# Designing a nanobody against cadherin-23

A lone arginine supplies the only positive charge in the site considered here, a patch of strands and loops on a cadherin domain of human cadherin-23. Small, aliphatic and acidic residues make up most of the rest.

Target sequence: SNASYEAAILENLALGTEIVRVQAYSIDNLNQITYRFNAYTSTQAKALFKIDAITGVITVQGLVDREKGDFYTLTVVADDGGPKVDSTVKVYITVLDENDNSPRF

Starting nanobody sequence: QLQLVESGGGLVQAGGSLRLSCTASGFHYSMGWFRQGPGKEREFVASIYRNPGSPYYADSVKGRFTISRDNAKNTLYLQMNSLKSEDTAVYYCAASNYYTIRVEPNYDYWGKGTRVTVSS

Modelled complex:
């Protein structure tokens, strides 16, 4: 699939915060869909975000610090267990600049 | 069961203002407004987190629309100023328990919509 998901978050979200849910469907409706990040998802992104294999919900598992990274691409594989090619979708996460600690006049 | 009820739509001349309201029967982390113009796909307008209350806007409405929410009353507002004919649409209130801003499939709760018509 060419579908994509977009979320924009602030830094300082509590660990366990649910950000976005990925949804895929089996064509014949008979198979459990499982979700995972694939190898194109960076090590830094995997340290910060996790995906529930059953629900597709992506949560924060590390402290998001905009100065260490302000944009992440998560490549999610939806696997229906069948012989067909697994679907992928990209999830784009932007860390917004509203918590900037720059000096003020 | 969560219910969202919009109000405040109507007919207004270009350059005018309207204020939309949406009353929710439950608790939500994210609430937002989406709209569907004639013959168009539904599109994101604005959203706001429960806490912190940071608002987010589509580029087409930034500077003209203001979203706010009253968490004690479970009510969402959209102040629409400097209205243009391209703002004509059915406006939908939506809510999500995710910390999402504009991802429409993550909004699980939707109102029936309120019509806004901007005449030139």
């Amino acid at each position: 699939s060419n579908a994509s998901y977009e979320a924009a978050i602030l830094e300082n979200l509590a660990l366990g915060t649910e950000i976005v849910r990925v949804q895929a469907y089996s064509i014949d409706n008979l198979n459990q869909i499982t979700y995972r990040f694939n190898a194109y998802t960076s090590t830094q992104a995997k340290a910060l975000f996790k995906i529930d294999a059953i629900t597709g919900v992506i949560t924060v598992q590390g402290l998001v610090d905009r100065e260490k990274g302000d944009f992440y691409t998560l490549t999610v594989v939806a696997d229906d267990g069948g012989p067909k090619v697994d679907s992928t979708v990209k999830v784009y996460i932007t860390v917004l600049d509203e918590n900037d600690n720059s000096p003020r006049f | 069961q969560l219910q969202l009820v919009e109000s405040g739509g109507g007919l207004v001349q270009a350059g005018g203002s309207l204020r939309l309201s949406c009353t929710a029967s439950g608790f939500h982390y994210s609430m937002g407004w989406f709209r569907q113009g004639p013959g168009k796909e539904r599109e994101f307008v604005a959203s706001i987190y429960r806490n912190p209350g940071s608002p987010y806007y589509a580029d087409s409405v930034k500077g003209r629309f203001t979203i706010s929410r009253d968490n004690a009353k479970n009510t969402l507002y959209l102040q629409m100023n400097s209205l243009k004919s391209e703002d004509t649409a059915v406006y939908y209130c939506a809510a999500s328990n995710y910390y999402t801003i504009r991802v429409e499939p993550n909004y699980d709760y939707w109102g029936k919509g309120t019509r806004v018509t901007v005449s030139s």

All structures and binding outcomes below were computed, not measured. Residues are numbered sequentially along each chain, not by an antibody scheme.

## 1. Tyr98Leu + Tyr99Phe + Val103Asn

These mutations lay in the binder's third hypervariable loop, CDR3, whose original contacts were unknown because the starting design could not be placed reliably. The variant ranked far better and became the best design so far.

Leu98 rested against target residues Glu18 to Arg21. Phe99 met the target's Ile9, Leu13 and Ile19 and paired backbones with Ile19. Asn103 lay against target Tyr5 and hydrogen-bonded to the backbone of Ser4 and Glu6. Hydrophobic burial flanked by hydrogen bonds probably anchored the loop, though no single mutation could be credited.

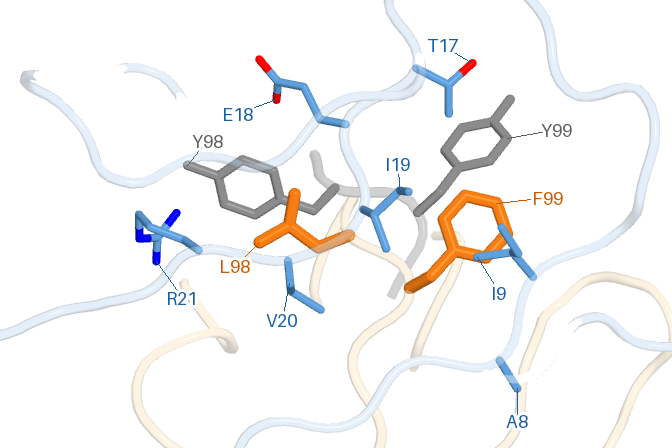
Tyr99Phe and Tyr98Leu, with old side chains in gray, new ones in orange, and target residues including Ile9, Ile19 and Arg21 in blue. Throughout, dashed lines are the polar contacts of just the one model drawn; the description keeps to bonds found in a majority of the models.

## 2. Gly53Pro + Phe99Tyr + Asn103Asp

Gly53, in CDR2, had no stable partner, while Phe99 covered the target's Ile9–Ile19 patch and Asn103 adjoined its Tyr5. Predicted binding was essentially unchanged. Pro53 reached target Ser102 and Pro103, Tyr99 kept the phenylalanine's contacts, and Asp103 traded a hydrogen bond to target Ser4 for one to Asn2. The latter two mutations appeared conservative.

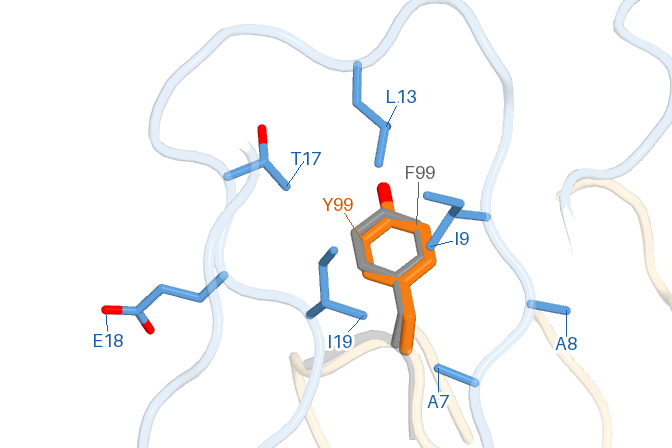
Phe99Tyr with target Ile9, Leu13 and Ile19.

## 3. Pro55Trp + Leu98Glu + Phe99Met + Pro105Tyr

Pro55 had no lasting contact, Leu98 and Phe99 shared target Ile19, and the Pro105 backbone hydrogen-bonded to target Arg21. This combination was predicted to impair binding severely, and no reliable arrangement emerged. Placing Glu98 beside the target's acidic Glu18 and nonpolar Ile19 was one plausible cause.

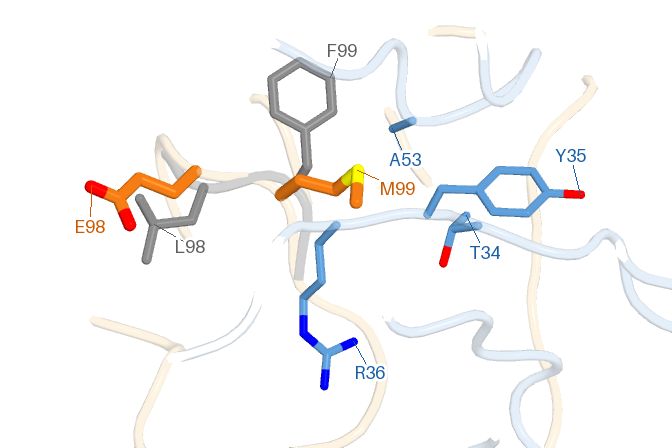
Phe99Met and Leu98Glu, with the earlier binder superimposed on this variant's pose, near target Tyr35 and Arg36.

## 4. Gly53Pro + Asn103Asp

Gly53 lacked a partner, and Asn103 bonded to the backbone of target Ser4 and Glu6. The ranking hardly moved. Pro53 touched target Asn101, while Asp103 again bonded to target Asn2 and the Glu6 backbone. Asparagine and aspartate both accept hydrogen bonds, which probably let either serve.

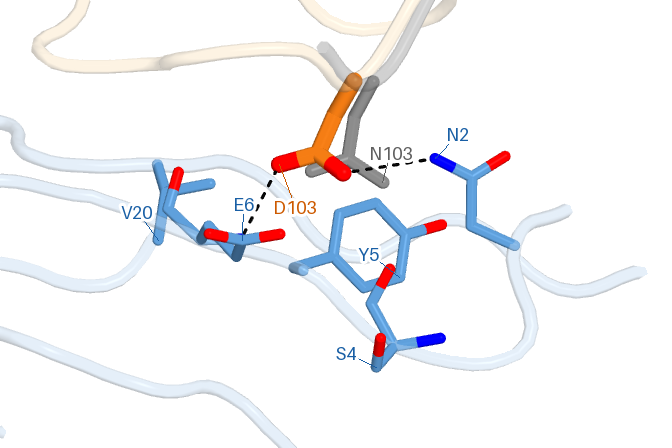
Asn103Asp with target Asn2, Ser4, Tyr5 and Glu6.

## 5. Pro52Met + Gly53Pro + Asn103Asp

The same pair was joined by a mutation at Pro52, which leaned on target Leu96. Expected affinity stayed level with the best design so far. The longer Met52 spanned target Leu10 and Leu96, and Phe99 gained a backbone hydrogen bond with target Ala8, but these additions brought no evident advantage.

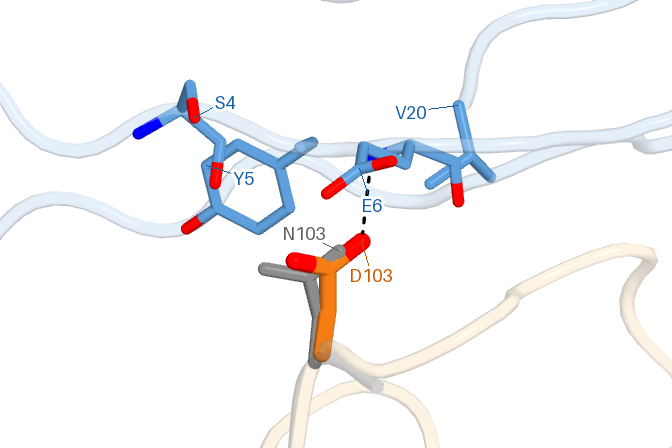
Asn103Asp with target Ser4, Tyr5 and Glu6.

## 6. Ser54Ala + Phe99Tyr

Ser54 only grazed target Leu96, whereas Phe99 sat on the aliphatic patch. The variant ranked about the same. Ala54 remained peripheral, and Tyr99 kept the patch while adding target Thr17, suggesting that a hydroxyl fitted there but contributed little.

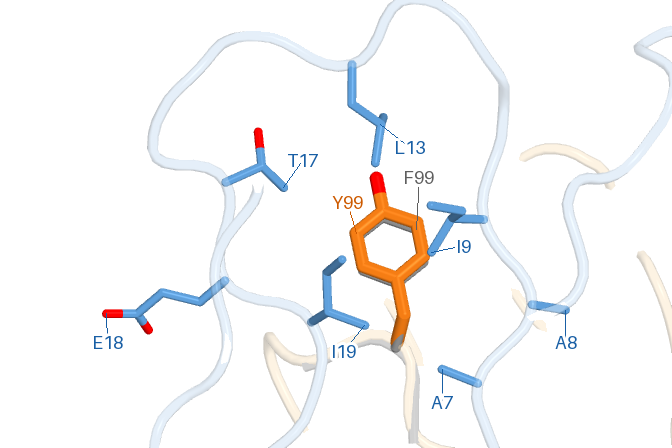
Phe99Tyr with target Ile9, Leu13, Thr17 and Ile19.

## 7. Pro52Met + Gly53Pro

Of these CDR2 residues, only Pro52 had a steady partner, target Leu96. No appreciable change in binding was predicted. Met52 again added target Leu10, Pro53 met target Asn101, and CDR3 gained backbone bonds with target Glu6 and Ala8. A broader interface alone was evidently insufficient.

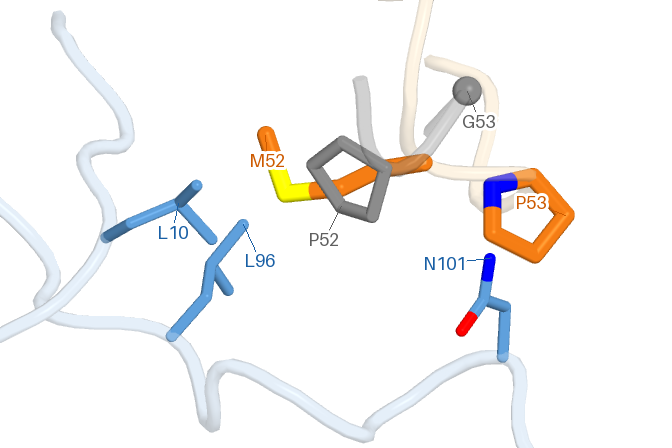
Pro52Met and Gly53Pro with target Leu10, Leu96 and Asn101.

## 8. Leu98Phe + Thr100Ile + Asn106Glu

Leu98 and Asn106 both lay against target Arg21, with Asn106 bonding to its backbone, while Thr100 brushed target Glu6 and Ile19. Predicted binding was much weaker, and the binder's position became uncertain. A bulkier residue at 98 or loss of the Asn106 amide might have been responsible. Adding an acid near the arginine did not rescue the combination.

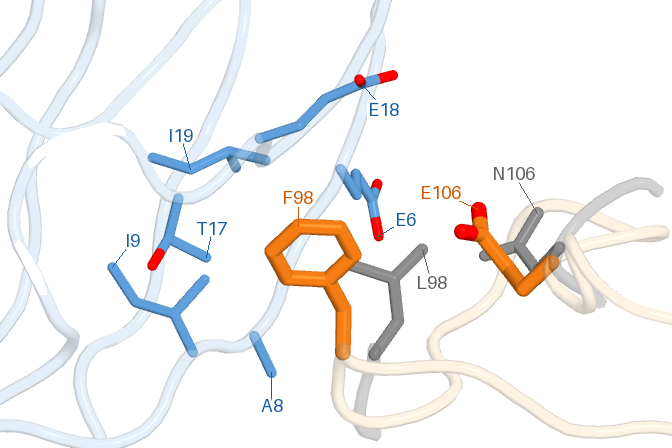
Leu98Phe and Asn106Glu, with the earlier binder superimposed on this variant's pose, near target Glu6, Ile9 and Ile19.

## 9. Gly53Pro + Phe99Tyr

Gly53 had no regular contact, and Phe99 touched target Ile9, Leu13 and Ile19. This pair ranked alongside the best design so far. Pro53 found no steady partner and Tyr99 reproduced the old contacts, so the two rings seemed interchangeable.

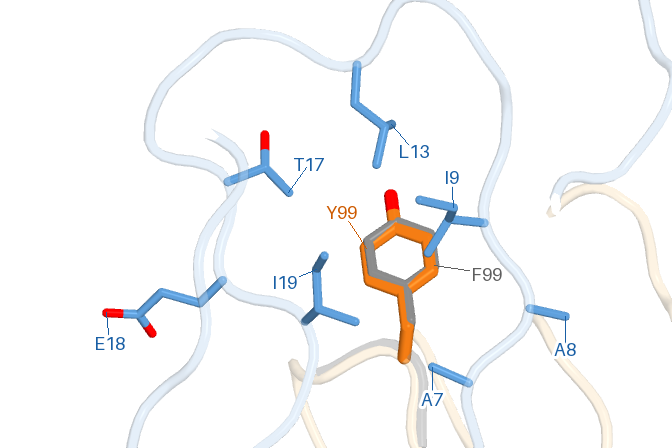
Phe99Tyr beside target Ile9, Leu13 and Ile19.

## 10. Phe99Arg + Ile101Thr

Polar residues replaced Phe99, on the aliphatic patch, and Ile101, against target Glu6 and Ala7. Affinity was expected to remain similar.

Arg99 kept target Ile9 and Ile19, including the backbone pairing, and Thr101 hydrogen-bonded to the target's Glu6 backbone. Arginine's long hydrocarbon stem probably stood in for the ring, so position 99 did not have to be aromatic in this setting.

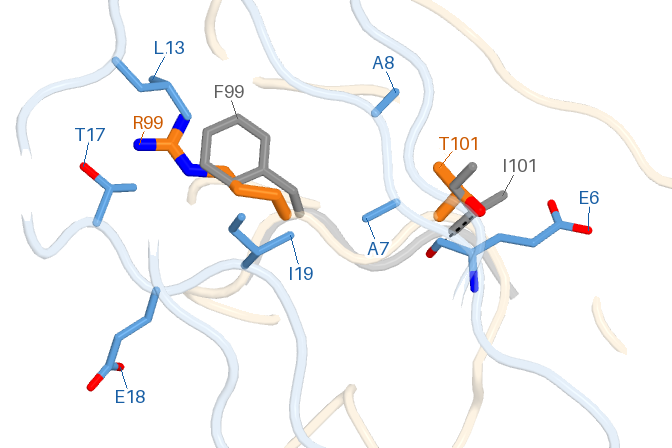
Phe99Arg and Ile101Thr with target Glu6, Ala7 and Ile19.

## 11. Pro52Met + Gly53Pro + Pro55Thr + Asn103Asp

In variant 1, still the best design so far, Pro52 touched target Leu96 and Asn103 held target Ser4 to Glu6, while Gly53 and Pro55 lacked partners. These mutations were predicted to improve binding, and all were carried forward.

Met52 covered target Leu10 and Leu96, Asp103 bonded to target Asn2 and Glu6, and Phe99 and Ile101 paired backbones with target Ala8 and Glu6, respectively. Only Pro55Thr distinguished this design from variant 5, so it made the difference in this background. Thr55 had no stable target contact, but removing the proline may have let CDR2 settle more favorably.

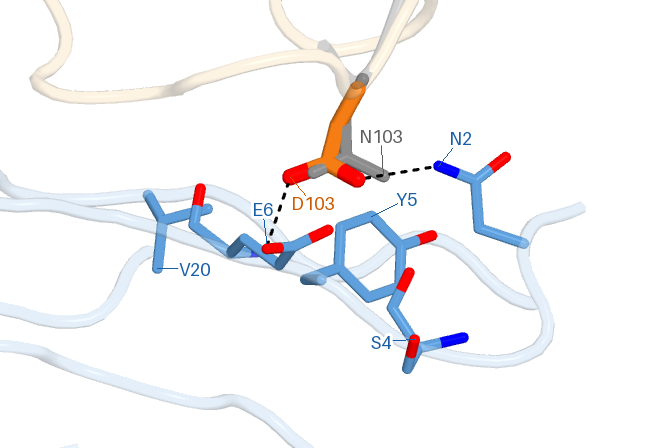
Asn103Asp beside target Asn2, Ser4, Tyr5 and Glu6.

## 12. Tyr49Phe + Asp108Trp

Tyr49, at the base of CDR2, hydrogen-bonded to the target's Ala8 backbone, and Asp108 in CDR3 formed a salt bridge with target Arg21. The result ranked about level with variant 11.

Phe49 still touched Ala8 without the bond, while Trp108 merely skimmed Arg21, which also lost contact with binder Leu98 and Pro105. New CDR2 contacts with target Ile9, Leu96 and Asp100 may have compensated.

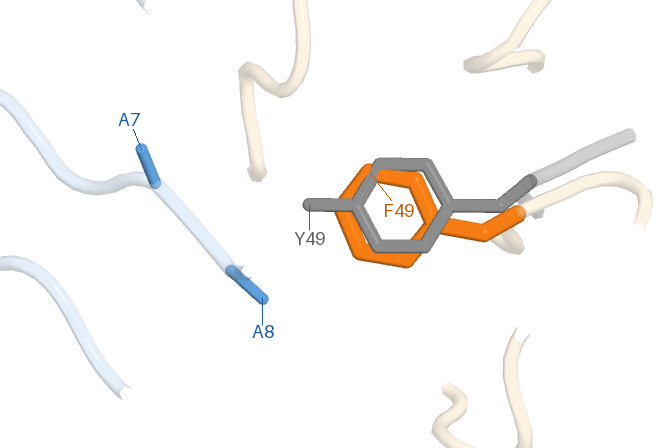
Tyr49Phe with target Ala7 and Ala8.

## 13. Ser54Ala + Phe99Tyr + Asp103Asn

Ser54 grazed target Leu96, Phe99 paired with target Ala8 and Ile19, and Asp103 bonded to target Asn2 and Glu6. Predicted binding scarcely changed. Tyr99 kept its packing but lost the Ala8 bond, and Asn103 exchanged target Asn2 for Ser4, again suggesting tolerance of close chemical relatives.

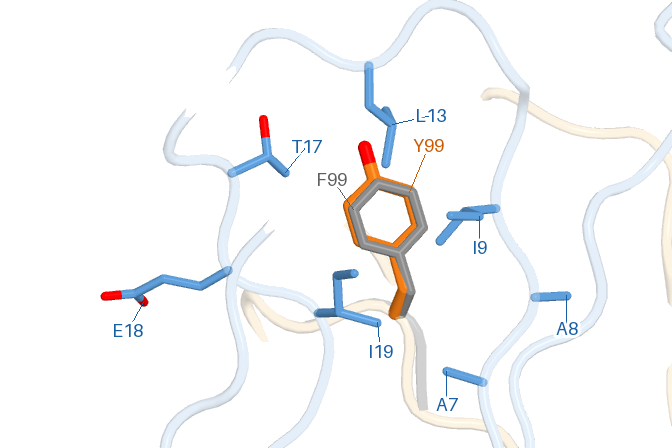
Phe99Tyr with target Ala8, Ile9 and Ile19.

## 14. Tyr29Asn + Tyr49Phe

Tyr29, in CDR1, made no consistent contact, and Tyr49 both touched and hydrogen-bonded to target Ala8. The pair was expected to enhance affinity, making this the best design so far.

Asn29 likewise had no partner. Phe49 kept only the packing, and Met52 spread onto target Ala8 and Ile9. Removing the hydroxyl may have made room for the methionine, but neither mutation was tested alone, and Tyr49Phe had brought no net gain in variant 12.

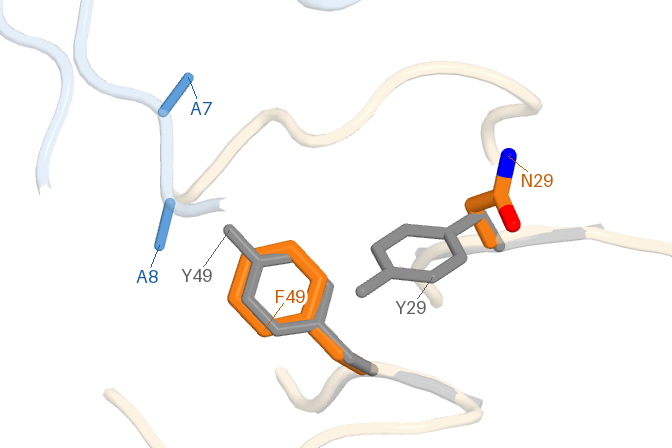
Tyr49Phe and Tyr29Asn with target Ala7 and Ala8.

## 15. Leu98Val + Phe99Met + Ile101Glu

Leu98 lay along target Glu18 to Arg21, Ile101 along target Glu6 to Ala8, and Phe99 bridged the two segments. The variant ranked far worse than variant 14, with no dependable binding geometry. The shorter Val98 may have left a gap, and Glu101 may have repelled target Glu6, but the effects could not be separated.

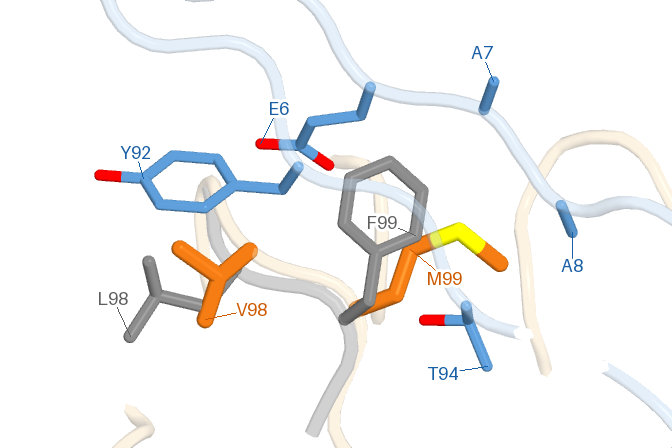
Phe99Met and Leu98Val, with the earlier binder superimposed on this variant's pose, near target Glu6, Ala8 and Tyr92.

## 16. Met52Tyr + Pro53Lys + Asp103Ile + Asn106Ala

Met52 covered target Ala8 to Leu10 and Leu96, and Pro53 had no fixed partner. Asp103 and Asn106 bonded to the target backbone at Glu6 and Arg21. The mutations were expected to reduce affinity sharply, and the complex could not be modelled with confidence. Isoleucine and alanine side chains cannot make those hydrogen bonds, a likely cost, although the CDR2 mutations could also have contributed.

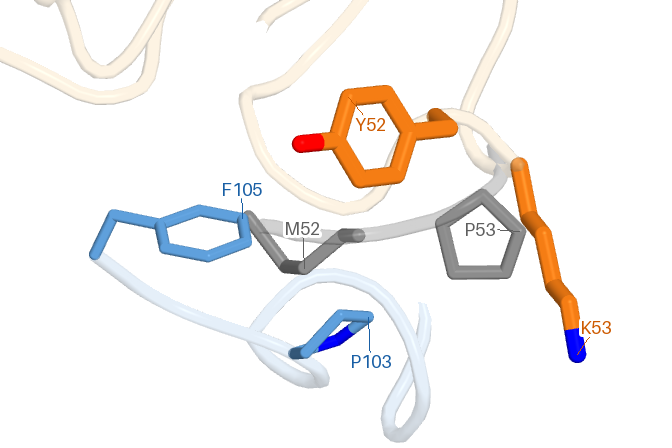
Met52Tyr and Pro53Lys, with the earlier binder superimposed on this variant's pose, near target Pro103 and Phe105.

## 17. Leu98Tyr + Phe99Leu + Asn106Trp

Leu98, Phe99 and Asn106 all engaged the target strand running from Ile19 to Arg21. Predicted binding was far weaker, leaving no trustworthy contacts to interpret. Large rings at binder positions 98 and 106 may have crowded that strand.

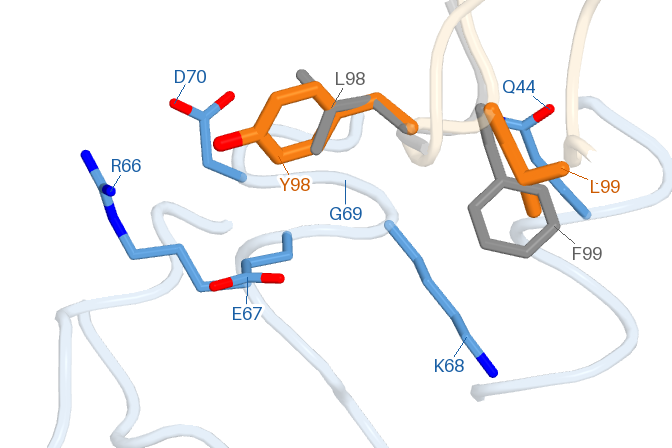
Phe99Leu and Leu98Tyr, with the earlier binder superimposed on this variant's pose, near target Arg66, Glu67 and Lys68.

## What the target wants from a binder

Variant 14 was the best overall and ranked far better than the start. It carried Tyr29Asn + Tyr49Phe + Pro52Met + Gly53Pro + Pro55Thr + Tyr98Leu + Tyr99Phe + Val103Asp, and its interface was predicted with confidence.

Final sequence: QLQLVESGGGLVQAGGSLRLSCTASGFHNSMGWFRQGPGKEREFVASIFRNMPSTYYADSVKGRFTISRDNAKNTLYLQMNSLKSEDTAVYYCAASNLFTIRDEPNYDYWGKGTRVTVSS

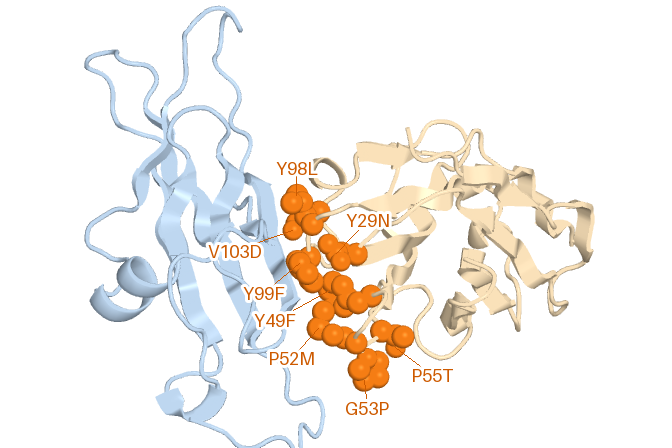
The final complex, with the target in pale blue, the binder in pale orange, and side chains that differ from the start as orange spheres.

The predictions favored a CDR3 that paired backbones with the target at Glu6, Ala8 and Ile19. On the binder, they favored leucine at 98, a side chain with ample nonpolar surface at 99 (phenylalanine, tyrosine or, alongside Thr101, arginine), and a branched, uncharged residue at 101. Short polar side chains, aspartate or asparagine at 103 and asparagine at 106, gripped the target backbone.

Binder Arg102 and Asp108 formed salt bridges with target Glu6 and Arg21, though the first was never varied and the second was dispensable in one combination. Binder Phe49 and Met52 extended the nonpolar surface over target Ala8 to Leu10 and Leu96, with threonine preferred to proline at binder position 55.

The predictions disfavored combinations that replaced binder Leu98, put acids at 98 or 101, or removed the short hydrogen-bonding side chains at 103 and 106. Those mutations always came in groups, so each individual warning remains an inference.